Interviewer: The target is an archaeal adenylate kinase: MNLIFVGPQGSGKGTYGKMISEKLCVPHISMGDLLRNYNGKHKDEIQALMKAGKLGPLALTLEIIKERLSESDAKKGFILDGFPRNLEQARELDKIAKVDKVIDIEVPEDLTIKRLNGRWSCPKCGTPYNIYFDDKPKVSGICDKDGEKLVQRADDADINVIKARLQVYHSETEPILDYYTKKVIVINGDQHKDKAVEDILNKVRKG

The starting design is an 80-residue minibinder: QDEFVEFLEEFLKEFLEEKFGDVEDLRFEYDKEEDYLTAFYKDKDTGEKKVFIYFLDYFGFSKVIEPNGDEEEYEFRFDQ

Where does it sit?

Designer: Its strands lie against target Arg153 to Asp155 and the helical stretch from Val161 to Thr173. Its loops reach target Gln9, Leu35 and Arg85, and its helix meets Arg36 and Met50. Every structure and outcome here is computed, and none has been measured.

Interviewer: Rate the binder mutant Phe61Lys/Glu71Trp: helps, hurts, or neutral?

Designer: It helps, by prediction, and becomes the running best. On the binder's strands, Lys61 trades packing on target Val168 for a salt bridge with Glu172, while Trp71 keeps target Ala164 and adds Gln167. Either charge pairing or broader packing could be responsible.

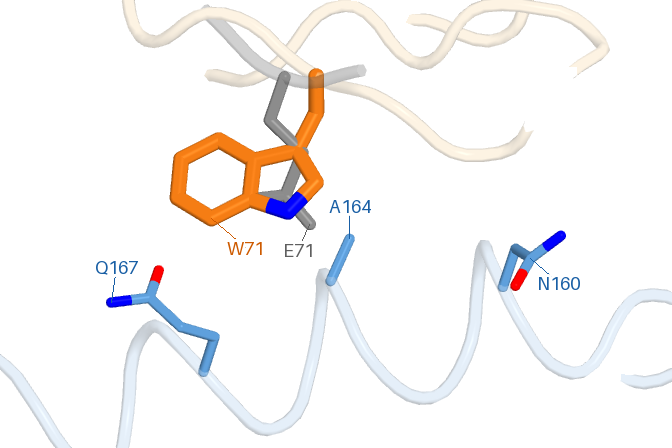
Glu71Trp near target Asn160, Ala164 and Gln167, with the old side chain gray, the new one orange and target residues blue. Only one of the repeated predictions is pictured each time, with dashes for its possible hydrogen bonds; the description keeps to bonds found in a majority of the models.

Interviewer: True or false: Tyr54Ile/Phe78His makes it a weaker binder.

Designer: True, it is predicted to be weaker, so both edits are dropped. Strand residue Tyr54 touches target Leu55, and loop residue Phe78 covers target Lys54 to Pro57. Neither replacement holds a steady contact, and the binder shifts position.

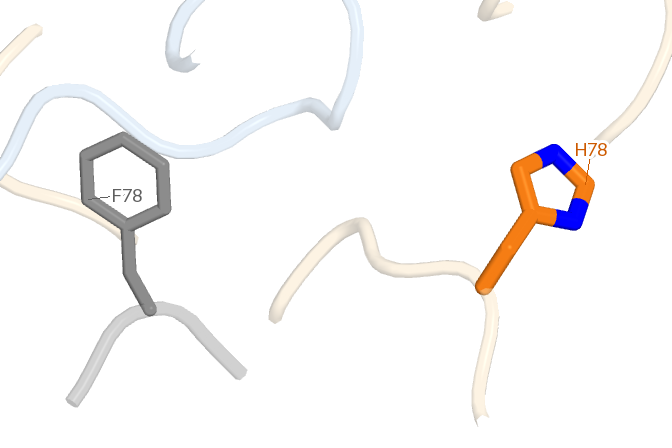
Phe78His, with the old binder overlaid on the new pose and no target residue near enough to draw.

Interviewer: Might Val51Met/Gly69Tyr be expected to bind more poorly?

Designer: Yes, poorer binding is expected. Met51 adds target Asp155 to its Val161 contact. Tyr69, replacing a glycine that only grazes the target, hydrogen-bonds to Asp158 and packs against Asn160 and Val161. But binder Glu29 loses its hydrogen bonds to the target backbone, so the added bulk may unsettle the sheet's fit.

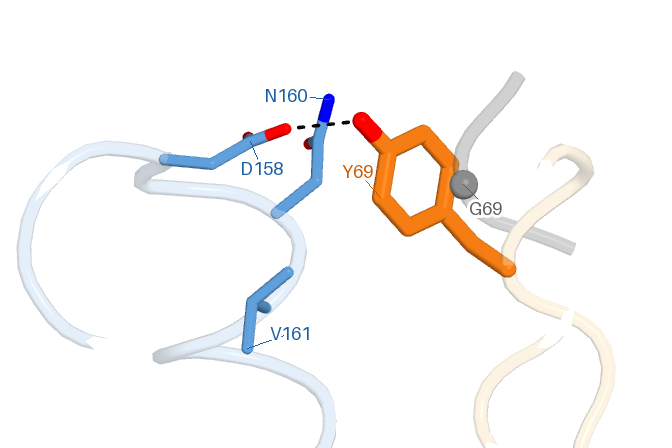
Gly69Tyr beside target Asp158, Asn160 and Val161.

Interviewer: What does Phe11Pro/Phe40His do to binding?

Designer: It weakens predicted binding. His40 keeps the strand's contacts with target Ala154 and Asp155, but Pro11 gives up target Met50 and Gly53. Proline may also distort the binder's helix.

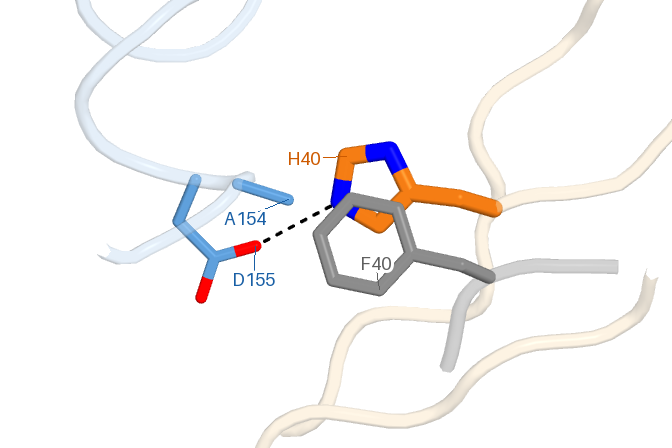
Phe40His beside target Ala154 and Asp155.

Interviewer: Label Lys32Asp/Asp57Phe as gain, loss, or neutral.

Designer: A predicted gain, and the new running best. Both edits are in loops. Position 32 keeps its backbone hydrogen bond to target Arg36. Phe57 surrenders a salt bridge with target Arg85 but packs against Met31, Gly32, Leu35 and Arg85. That largely nonpolar patch plausibly suits a ring, though the edits aren't separated.

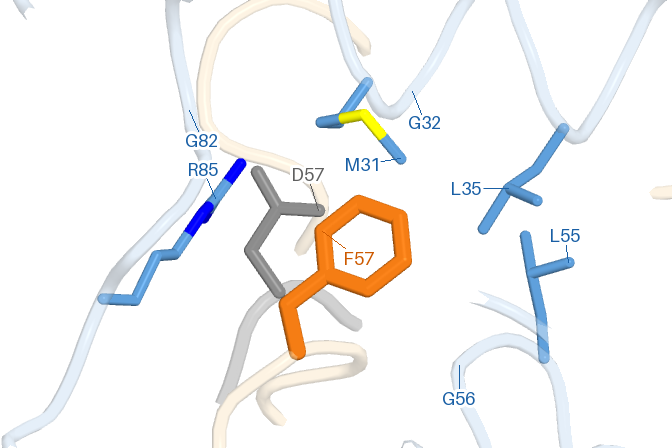
Asp57Phe among target Met31, Gly32, Leu35 and Arg85.

Interviewer: How does Asp32Asn/Glu33Asp rate?

Designer: Neutral in the predictions, so the running best stands. The hydrogen bond to target Arg36 survives, since it uses the binder's backbone. Glu33 only brushes target Arg85 and Arg119, so the shorter Asp33 has little to lose.

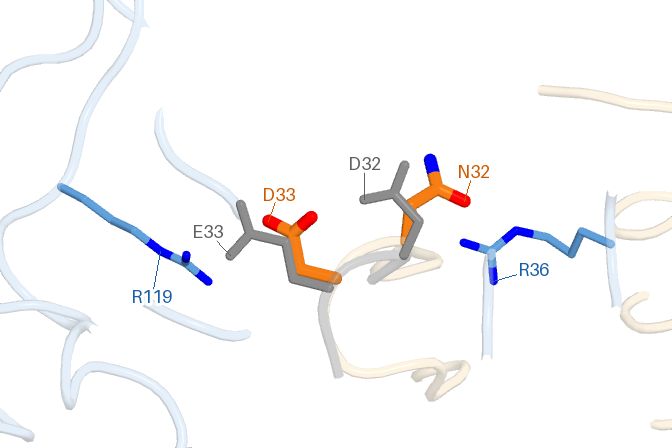
Asp32Asn/Glu33Asp near target Arg36 and Arg119.

Interviewer: True or false: Trp71Phe/Phe78Arg weakens binding.

Designer: False; predicted binding barely shifts, and neither edit is kept. Phe71 covers target Ala164 and Gln167 as tryptophan does, so a smaller ring seems sufficient. Arg78 mostly lets go of target Lys54, by now Phe78's only partner.

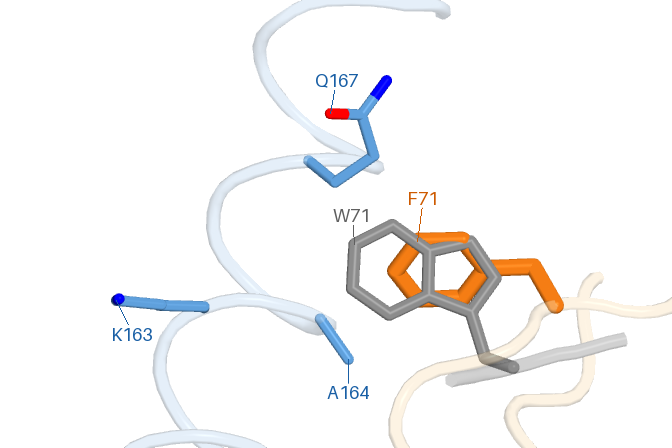
Trp71Phe beside target Lys163, Ala164 and Gln167.

Interviewer: Might Glu29Leu/Phe55Glu bind more poorly?

Designer: Yes, far poorer binding is expected. Leu29 packs along target Arg153 to Asp155 but loses glutamate's hydrogen bonds. Phe55 rests on target Arg165 and Val168, whereas Glu55 scarcely reaches Val168, and the binder moves. Putting a charge where a strand's ring covers nonpolar atoms is a likely cost.

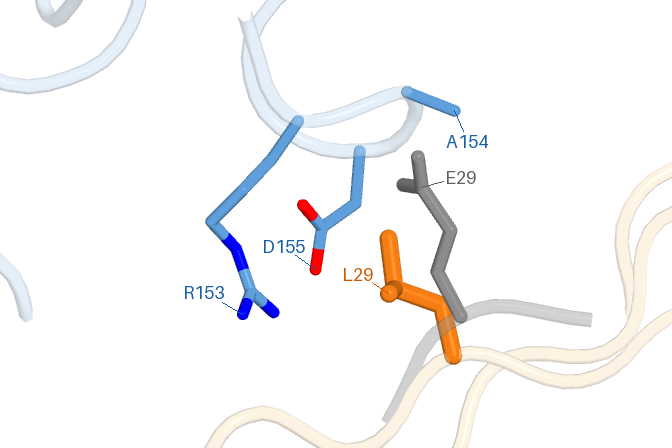
Glu29Leu beside target Arg153, Ala154 and Asp155.

Interviewer: What does Gly69Asp/Phe78Asp do?

Designer: Nothing notable; modelled binding holds steady, and the running best stays. Asp69 finds no lasting partner, while Asp78 touches target Lys54 and adds Gly56. Position 78 apparently needs no ring in this design.

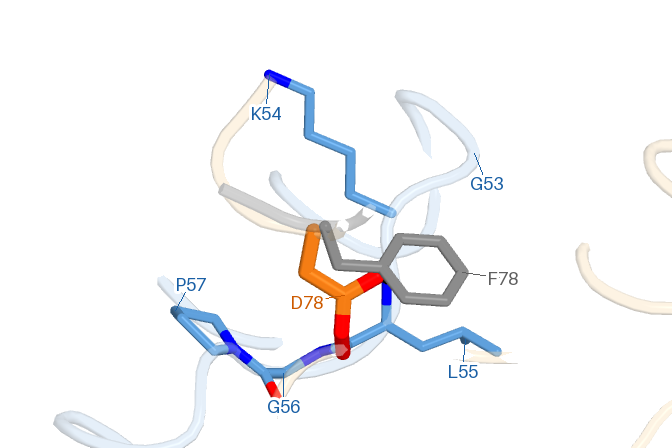
Phe78Asp beside the target stretch from Gly53 to Pro57.

Interviewer: Is Phe7Leu/Asp32Met a gain, a loss, or neutral?

Designer: Neutral, as computed, and not carried forward. In the helix, Leu7 keeps target Lys51 and adds Met50. Met32 retains the backbone bond to target Arg36 and also leans on it. Both positions seem tolerant.

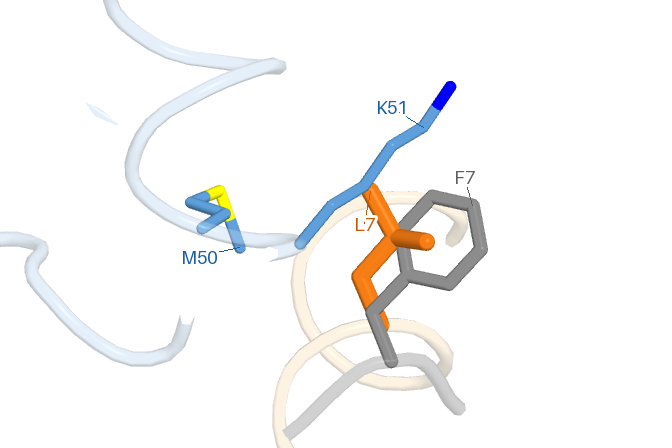
Phe7Leu beside target Met50 and Lys51.

Interviewer: Rate Thr38Ile/Phe40Trp.

Designer: It hurts predicted binding badly. Isoleucine lacks the hydroxyl that bonds Thr38 to target Asp155. Trp40 keeps target Ala154 and Asp155, but neighboring binder Glu29 loses Ala154. Enlarging both residues may crowd this part of the strand.

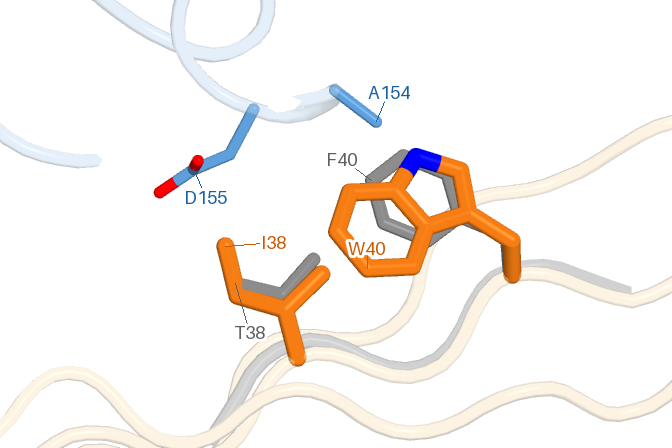
Thr38Ile/Phe40Trp against target Ala154 and Asp155.

Interviewer: True or false: Arg27His/Tyr30Phe makes a weaker binder.

Designer: True, by prediction. Strand position 27 hardly meets target Ala154 either way. Phe30 keeps the backbone bond to target Arg153 but loses tyrosine's hydrogen bond to Arg36, suggesting that the hydroxyl is useful here.

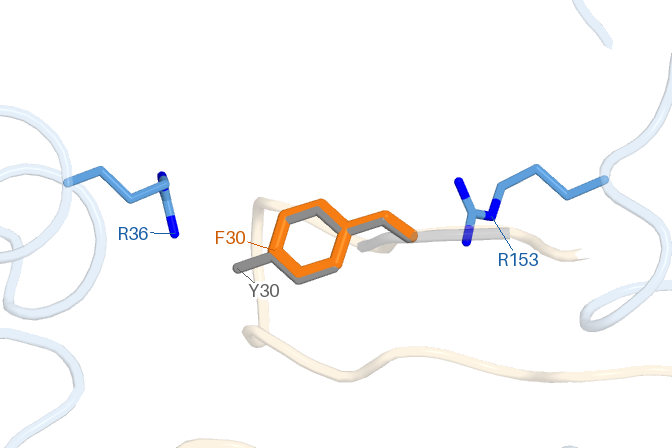
Tyr30Phe near target Arg36 and Arg153.

Interviewer: Would you expect Tyr30His/Glu34Gln to bind more poorly?

Designer: Yes, much poorer binding is expected. His30 also loses the bond to target Arg36. In the loop, Gln34 still meets target Gln9 and Arg85 but, being uncharged, forfeits the salt bridge with Lys13. Both losses may contribute.

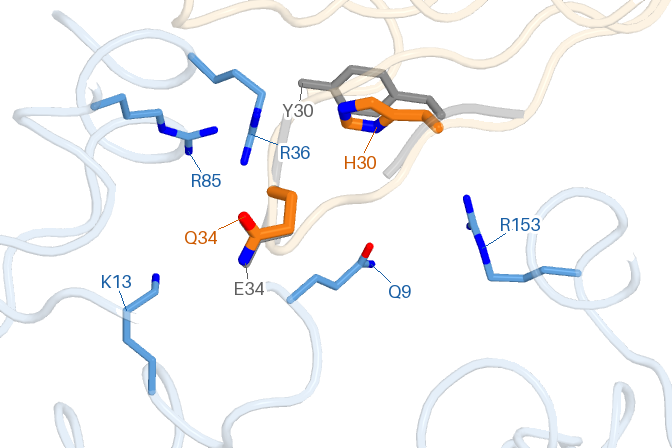
Tyr30His/Glu34Gln among target Gln9, Lys13, Arg36, Arg85 and Arg153.

Interviewer: What does Phe4Gly/Phe55Ile do to binding?

Designer: It greatly weakens predicted binding. Helix residue Phe4 covers target Arg36, Met50 and Leu55, while glycine merely grazes Met50. Ile55 keeps target Val168 but loses Arg165. Two patches lose aromatic cover at once, so the cost can't be divided between them.

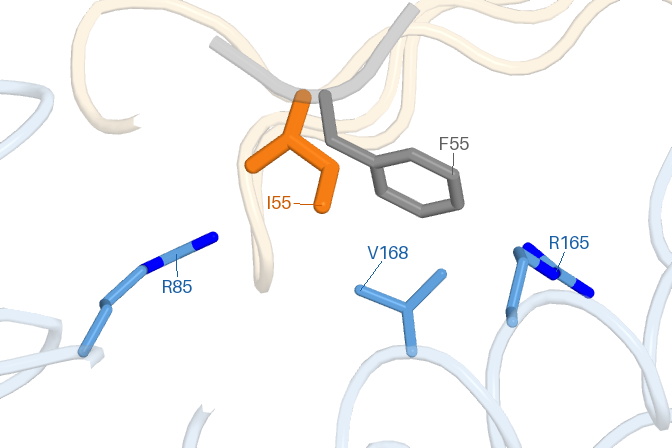
Phe55Ile near target Arg85, Arg165 and Val168.

Interviewer: Label Glu29Phe/Phe59Asn: gain, loss, or neutral?

Designer: A computed gain, and it becomes the running best. Phe29 packs along target Arg153 to Asp155, giving up hydrogen bonds but removing a negative charge beside Asp155. Loop residue Asn59 largely withdraws from target Leu58, Asn86 and Glu88. Binder Glu33 gains bonds to target Gln9 and Arg119, while Thr38 loses its bond to Asp155. Leucine makes similar contacts at 29 in a mutant that fares badly, so contacts alone don't settle which edit helps.

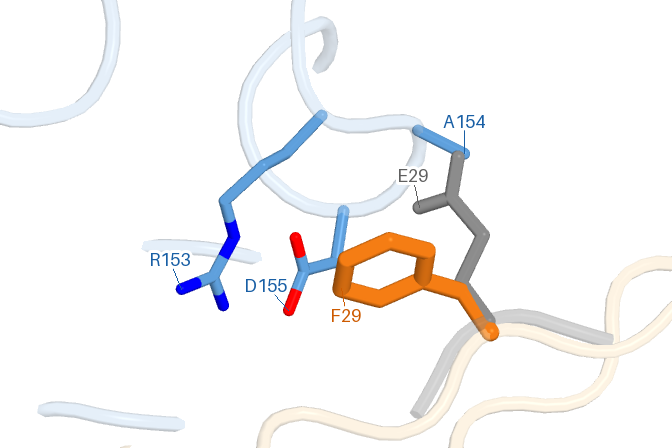
Glu29Phe against target Arg153, Ala154 and Asp155.

Interviewer: Does Phe55Tyr/Tyr58Asn help, hurt, or neither?

Designer: It hurts sharply in the predictions and is dropped. Tyr55 keeps target Arg165 and Val168. In the loop, Tyr58 packs against target Arg85, Val168 and Glu172 and hydrogen-bonds to Thr173, whereas Asn58 retains only Glu172. That loss is the likelier cause, though the new hydroxyl at 55 could also matter.

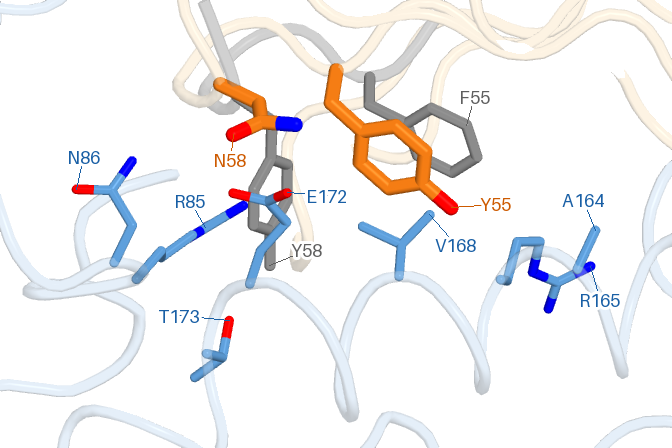
Phe55Tyr/Tyr58Asn among target Arg85, Arg165, Val168, Glu172 and Thr173.

Interviewer: Which design is best overall?

Designer: The one carrying Glu29Phe/Lys32Asp/Asp57Phe/Phe59Asn/Phe61Lys/Glu71Trp. It is predicted to bind far better than the start, with a confidently modelled interface: QDEFVEFLEEFLKEFLEEKFGDVEDLRFFYDDEEDYLTAFYKDKDTGEKKVFIYFLFYNGKSKVIEPNGDWEEYEFRFDQ

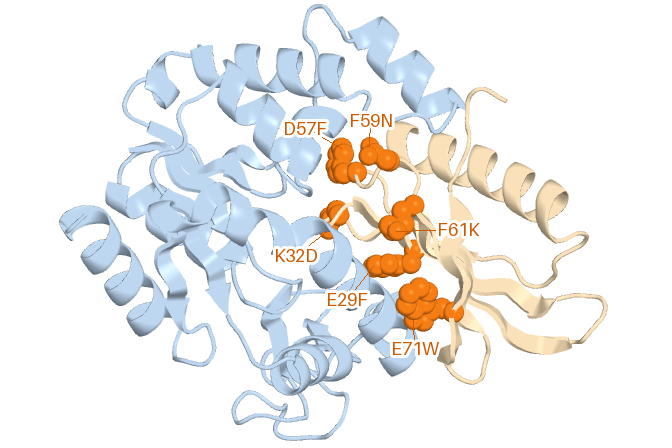
The final complex, with the target pale blue, the binder pale orange and side chains that differ from the start as orange spheres.

Interviewer: What does this target want from a binder?

Designer: The edits come in pairs, so each preference is an inference. The predictions favor rings over the target's nonpolar surfaces: binder Phe4 by Met50 and Leu55, Phe57 by Met31 and Leu35, Phe55 and Tyr58 by Val168, and Phe29 along Arg153 to Asp155. Tryptophan or phenylalanine serves at binder position 71.

They also favor matched polar partners: binder Glu34 with target Lys13, Lys61 with target Glu172, and tyrosines at 30 and 58 facing target Arg36 and Thr173. Binder positions 7, 32 and 78 look forgiving in the later designs.

They disfavor stripping the rings at binder positions 4, 55 and 58, neutralizing Glu34, putting proline in the helix, and adding bulk at 38 and 40 or at 51 and 69, even where that creates new contacts.